# A nanobody against ribonuclease VapC, mutation by mutation

The starting design is a nanobody that sits against a largely helical surface of ribonuclease VapC from the Terrabacteria group. Every structure and binding outcome here is computed rather than measured.

Target: MIAVLTDTSVLLKWFHLEGEDEVPAARAMLRAHRAEQVDVKILDLSMYELGNILLRKLGWTARDVADQLDDVHILCGSPLALVDVWRREAADLAEQHGLSFYDAAFAAAARGLGVSLVSADRQLLAAGLAESVTGYLERMRLS

Starting nanobody: QVQLQESGGGLVQPGGSLRLSCAASGTVSGIFIDGWYRQAPGKERELVASIFLTGVTLYAESVEGRFTISRDNVKNTLYLQMNSLKPEDTAMYYCRDQKYNSWGQGTQVTVSS

Here is the predicted structure of the unmutated complex.
Amino acid sequence: MIAVLTDTSVLLKWFHLEGEDEVPAARAMLRAHRAEQVDVKILDLSMYELGNILLRKLGWTARDVADQLDDVHILCGSPLALVDVWRREAADLAEQHGLSFYDAAFAAAARGLGVSLVSADRQLLAAGLAESVTGYLERMRLS
Amino acid sequence: QVQLQESGGGLVQPGGSLRLSCAASGTVSGIFIDGWYRQAPGKERELVASIFLTGVTLYAESVEGRFTISRDNVKNTLYLQMNSLKPEDTAMYYCRDQKYNSWGQGTQVTVSS
């Protein structure tokens, strides 16, 4: 069973994104995680980003936001914290690739863990720091 | 600790229907039953359906449109309505509570003509 790191863009596609690209692929990745074929890890940053998107962009109630965050916690376990070495590398990657520190933190964490980063974020993909959901599924032969 | 018990399996003809139930008991607050899995002889256990706290559902492609997962939070019971059953649905069906990593003992579903 292989570990993989995702960012907030993938979590959104798991639950809420009618009309979004790659929803079937993101759902296939969730099925693989539920079946223990892949071990999806997340950063604590994703919990804040997801909560903010649900509350501010989607207008969800506090109860529904809390339920969604609880689901993610149950599915993925305790989110990973950004440790000292990853923070320094995140700053370097952000400067080198013109990324936000938030995006670079995901890339730095994936490097520090020695795992793939799977994302739908165009800047991470263009920088070569992440794989798309569809590309990852094809490479791992997940359905 | 949570105890899970499946029921409702049986022998049914192709095209038929069954309703599985998974009852949770135990001395825990916030019991969370969130999925049905199945295992056919000689095959790996596979996810059939999940239902999350938000009510969002997820189905295996092979059962989508035919199976419906639901939950009764008052009774702490998870249901799987299985319609248009096919011989390939023959398996032992298990419920799971991911929060406590608990599994039921299973209920057999056999679809044969």

Numbering is sequential along each chain, not an antibody scheme. In the binder's CDR2 loop, F52 nestles among target F15, L30, D71 and L75. Binder L53 and T54 face an acidic stretch around target D71, while L58 lies against target R27, L30 and R31. Target R34 draws polar contacts from all three binder loops, through D34 (CDR1), S50 (CDR2) and Q98 (CDR3).

Each round mutates the current lead, and only improvements carry forward.

## Round 1: V56->T, Q98->N

Consider this pair: predicted affinity is about that of the starting design, which remains the lead. Position 56 in CDR2 stays peripheral. The shorter N98 still touches target I74 but gives up hydrogen bonds to R34 and the L75 backbone.

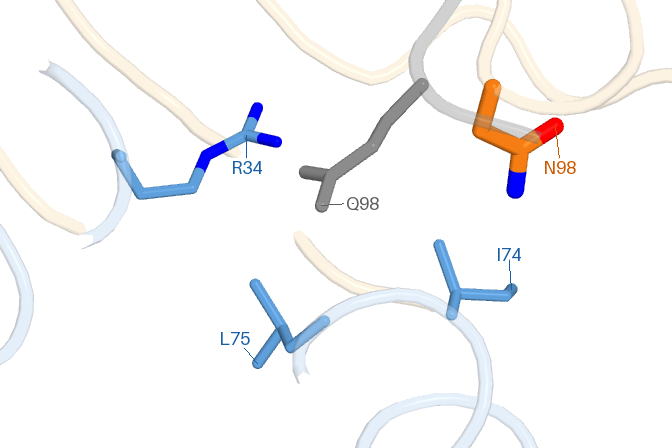
Q98->N, with the old side chain gray, the new orange, and target R34, I74 and L75 blue. These views use one predicted model apiece and draw its polar contacts as dashes; some don't hold up in repeat predictions, and the text doesn't count them.

## Round 2: F52->P, L58->S, Q98->V

Here the mutations sharply lower predicted binding, and no reliable pose emerges. Removing an aromatic ring, a leucine and a hydrogen-bonding amide together probably strips away too much interface.

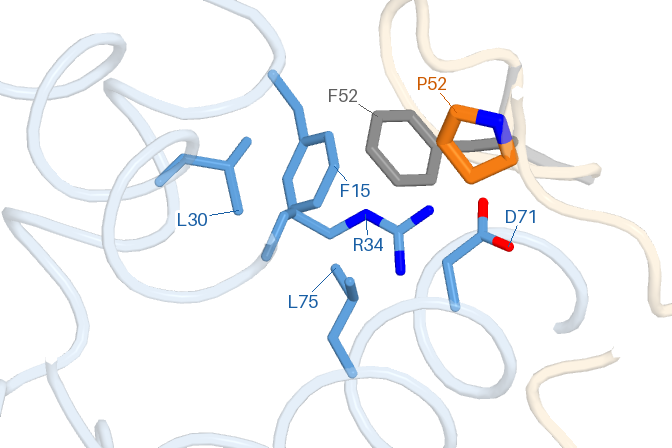
F52->P, laid onto the lead's pose, near target F15, L30 and L75.

## Round 3: G35->Y, Y59->R, R96->K

This variant is predicted to underperform the current lead badly, and its placement is uncertain. Tyrosine may crowd the space where CDR1's glycine grazes target R34, while R59 could repel target R31.

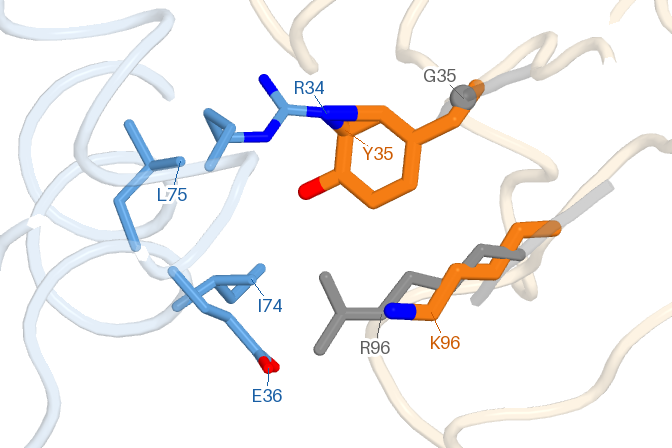
R96->K and G35->Y near target R34 and E36.

## Round 4: L58->M, Y59->N

Consider these CDR2 neighbors: expected affinity falls. Both original residues contact target R31, Y59 through its backbone. Without a dependable pose, the cause is unclear.

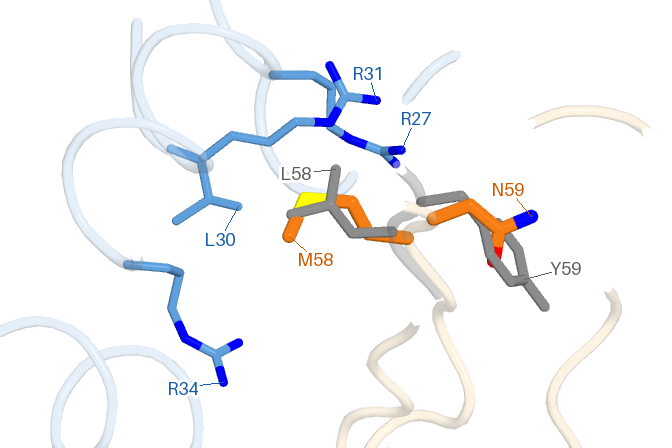
L58->M and Y59->N near target R27 and R31.

## Round 5: L53->Y, V56->K, R96->N

Here the changes lower computed binding and leave the pose unresolved. K56 may repel target R27, and neutral N96 cannot keep CDR3's salt bridge to target E36.

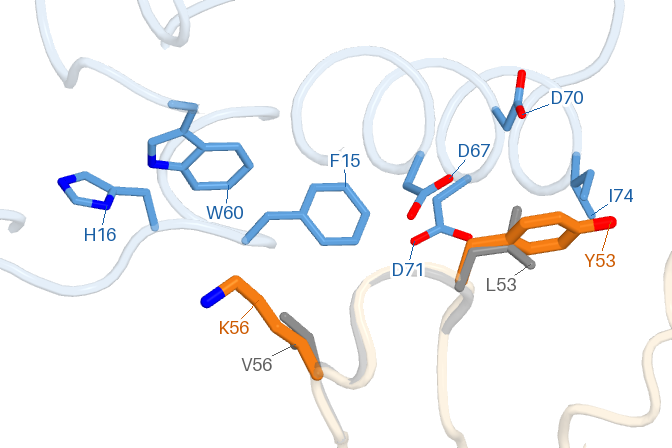
L53->Y and V56->K near target F15, D67 and D71.

## Round 6: F52->K, T54->Y

The binder carrying this pair falls far below the current lead in predicted binding. No trustworthy pose results, but a charged lysine seems ill suited to the largely nonpolar patch that F52 covers.

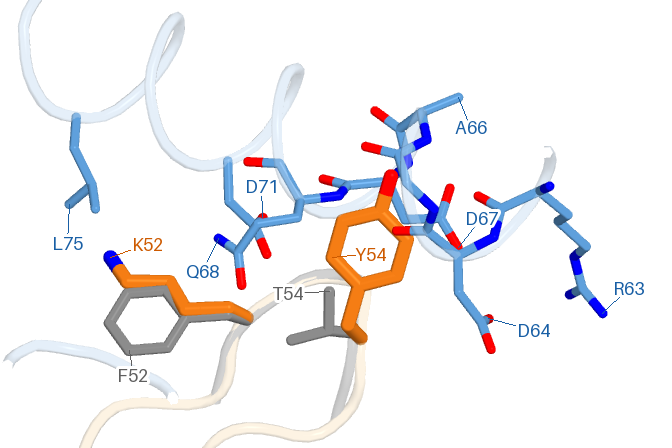
T54->Y and F52->K, overlaid on the lead's pose, near target D67, Q68 and D71.

## Round 7: F32->L, S50->H

Consider these substitutions: modelled affinity holds about level, so neither is kept. L32 in CDR1 preserves contact with target I74. H50 leans on target R34 instead of hydrogen bonding to it, and a new bond from framework Y37 to that arginine may compensate.

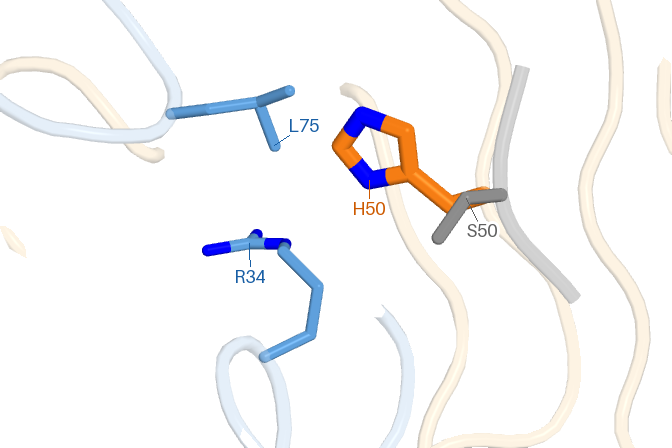
S50->H near target R34 and L75.

## Round 8: G35->L, L58->V, R96->G

Here the trio lowers predicted binding, with no convincing placement. G96 cannot pair with target E36, and the shorter V58 may reach target L30 less well.

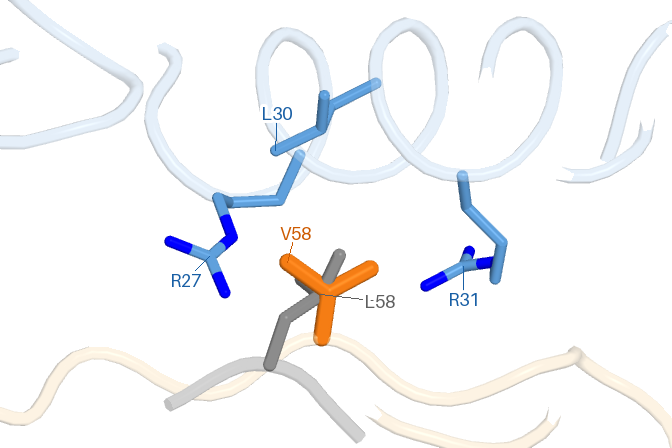
L58->V near target R27, L30 and R31.

## Round 9: F52->A, L53->N, T54->R

This rewritten CDR2 is expected to underperform the current lead by a wide margin. Its pose is uncertain, though alanine presumably leaves much of the ring's space empty.

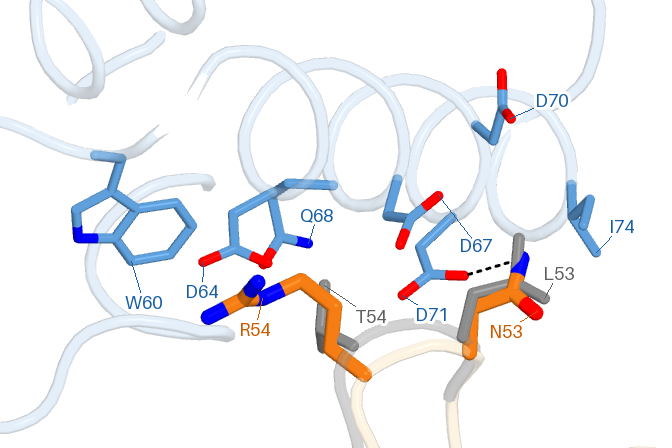
T54->R and L53->N near target D67, Q68 and D71.

## Round 10: F52->I, L53->I, L58->Y

Consider this largely hydrophobic set: predicted affinity drops steeply. No pose is dependable, but the result suggests that shape matters in CDR2 as well as nonpolar character.

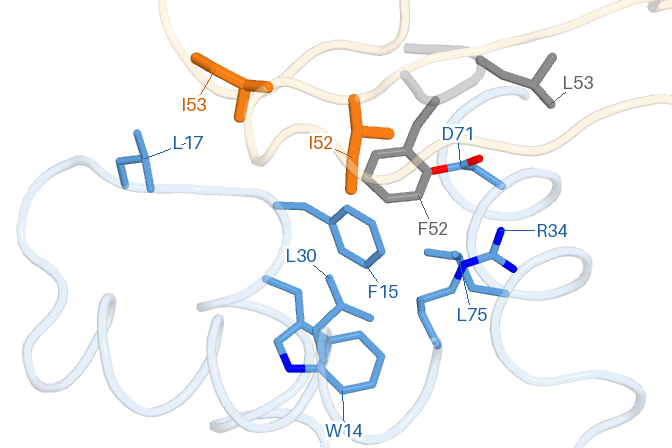
F52->I and L53->I near target F15, D71 and L75.

## Round 11: D34->L, F52->L, L53->I

Here the mutations lower modelled binding, and placement is again unreliable. Losing the binder's salt bridge to target R34, its F52 ring, or both could be responsible.

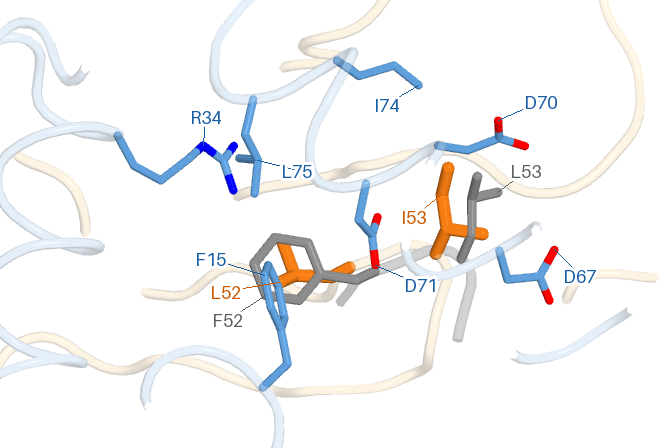
L53->I and F52->L near target F15, D71 and L75.

## Round 12: L53->K, V56->I, L58->D

This variant outperforms the current lead in predicted binding and replaces it. Where the leucines offered no charge, K53 forms a salt bridge with target D70, and D58 pairs with target R27 and R31. I56 rests on target F15, which valine only grazed.

Matching charges plausibly outweighs the losses, including framework E61's bridge to target R31, although no mutation is tested alone.

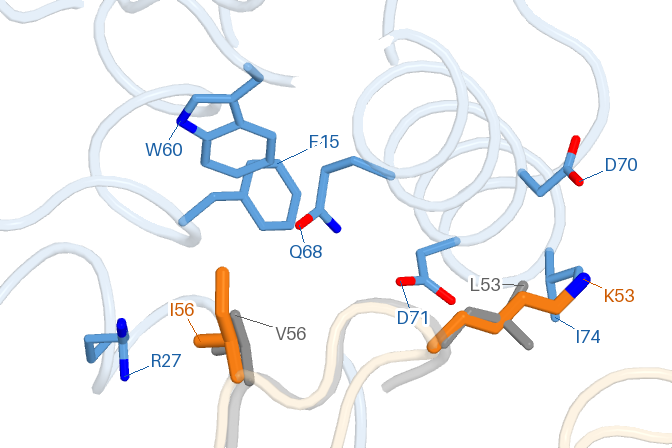
L53->K and V56->I near target F15, D70 and D71.

## Round 13: K53->R, Q98->Y, Y100->H

Consider these three: predicted affinity rises, and all carry forward. R53 shifts the salt bridge from target D70 to D71. Y98 lies against target R34, I74 and L75 and hydrogen bonds to H33 and the L75 backbone, so a ring with a polar tip appears to suit this site. Position 100 makes no lasting contact before or after.

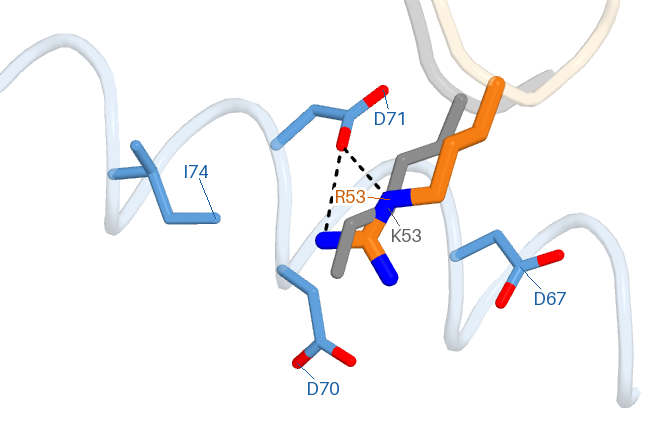
K53->R near target D70 and D71.

## Round 14: D34->W, Y98->S

Here the pair greatly lowers expected binding. W34 forfeits the salt bridge to target R34, and the small S98 scarcely reaches the surface that tyrosine covered. Both changes probably loosen the hold around that arginine.

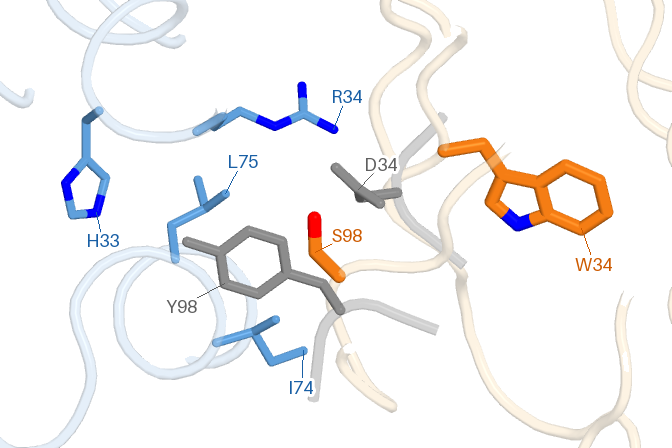
Y98->S and D34->W near target H33, R34 and L75.

## Round 15: I56->W, R96->Q

The binder with these mutations trails the current lead heavily in computed binding. W56 trades target F15 and W60 for L17 and R27, perhaps because it is too large for isoleucine's niche. Q96 loses the hydrogen bond that R96 makes to the target R34 backbone.

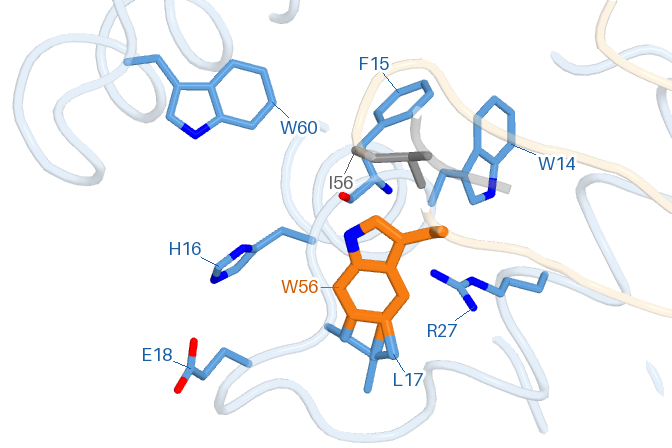
I56->W near target F15, L17, R27 and W60.

## Round 16: T57->W, R96->K

Consider this combination: predicted affinity is lowered. Position 57 only skims target R27 either way. K96 swaps the bond to the target R34 backbone for a salt bridge with E36. Binder Y98 also loses its bonds to target H33 and L75, which may explain the decline.

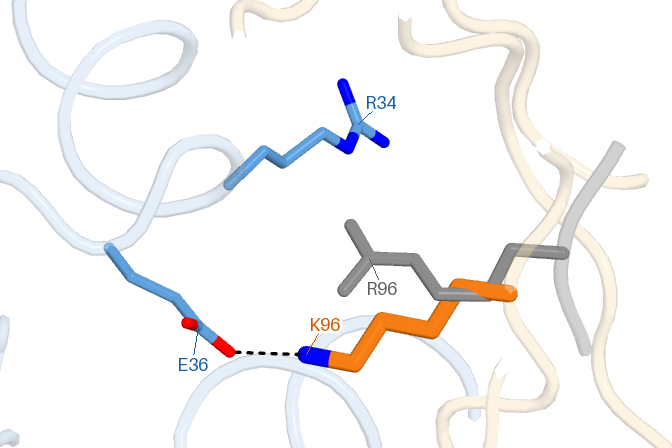
R96->K near target R34 and E36.

## Round 17: S29->D, F32->N

Here two CDR1 mutations greatly raise predicted binding, and both are kept. Position 29 has no stable target contact, and N32 merely brushes target D71, whereas F32 touched D71, I74 and L75. These local contacts do not explain the gain. Binder Y37 and S50 recover hydrogen bonds to target R34, so the nanobody may seat better overall.

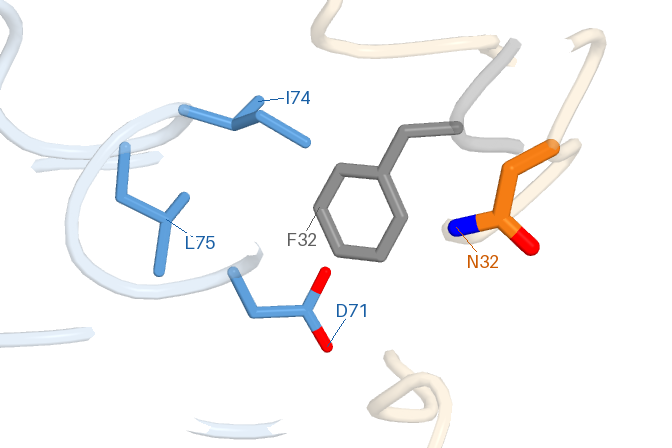
F32->N near target D71, I74 and L75.

## The resulting design

The round 17 design is the best overall, with far better predicted binding than the start. It carries S29->D, F32->N, L53->R, V56->I, L58->D, Q98->Y and Y100->H.

Final nanobody: QVQLQESGGGLVQPGGSLRLSCAASGTVDGINIDGWYRQAPGKERELVASIFRTGITDYAESVEGRFTISRDNVKNTLYLQMNSLKPEDTAMYYCRDYKHNSWGQGTQVTVSS

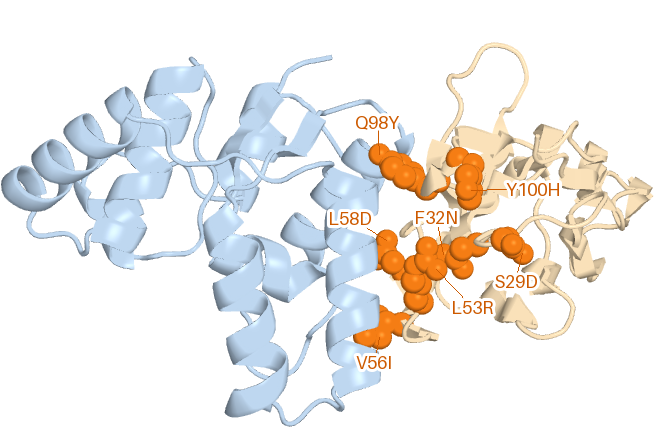
The final complex, with the target pale blue, the binder pale orange and mutated side chains as orange spheres.

## What this target wants

The predictions favor a CDR2 that matches the target's charges: a positive residue at 53 for target D70 or D71, and aspartate at 58 for target R27 and R31. Between them, binder F52 and a medium-sized hydrophobe at 56 cover target F15.

Around target R34, they favor binder D34 for charge, Y37, S50 and R96 for hydrogen bonds, and Y98 for both packing and polar contacts. The polar CDR1 pair D29 and N32 is also favored, despite little direct contact.

They argue against replacing binder F52 or R96, enlarging G35, putting tryptophan at 56, or giving up D34 and Y98. Because mutations always come in groups, each single-position preference remains an inference.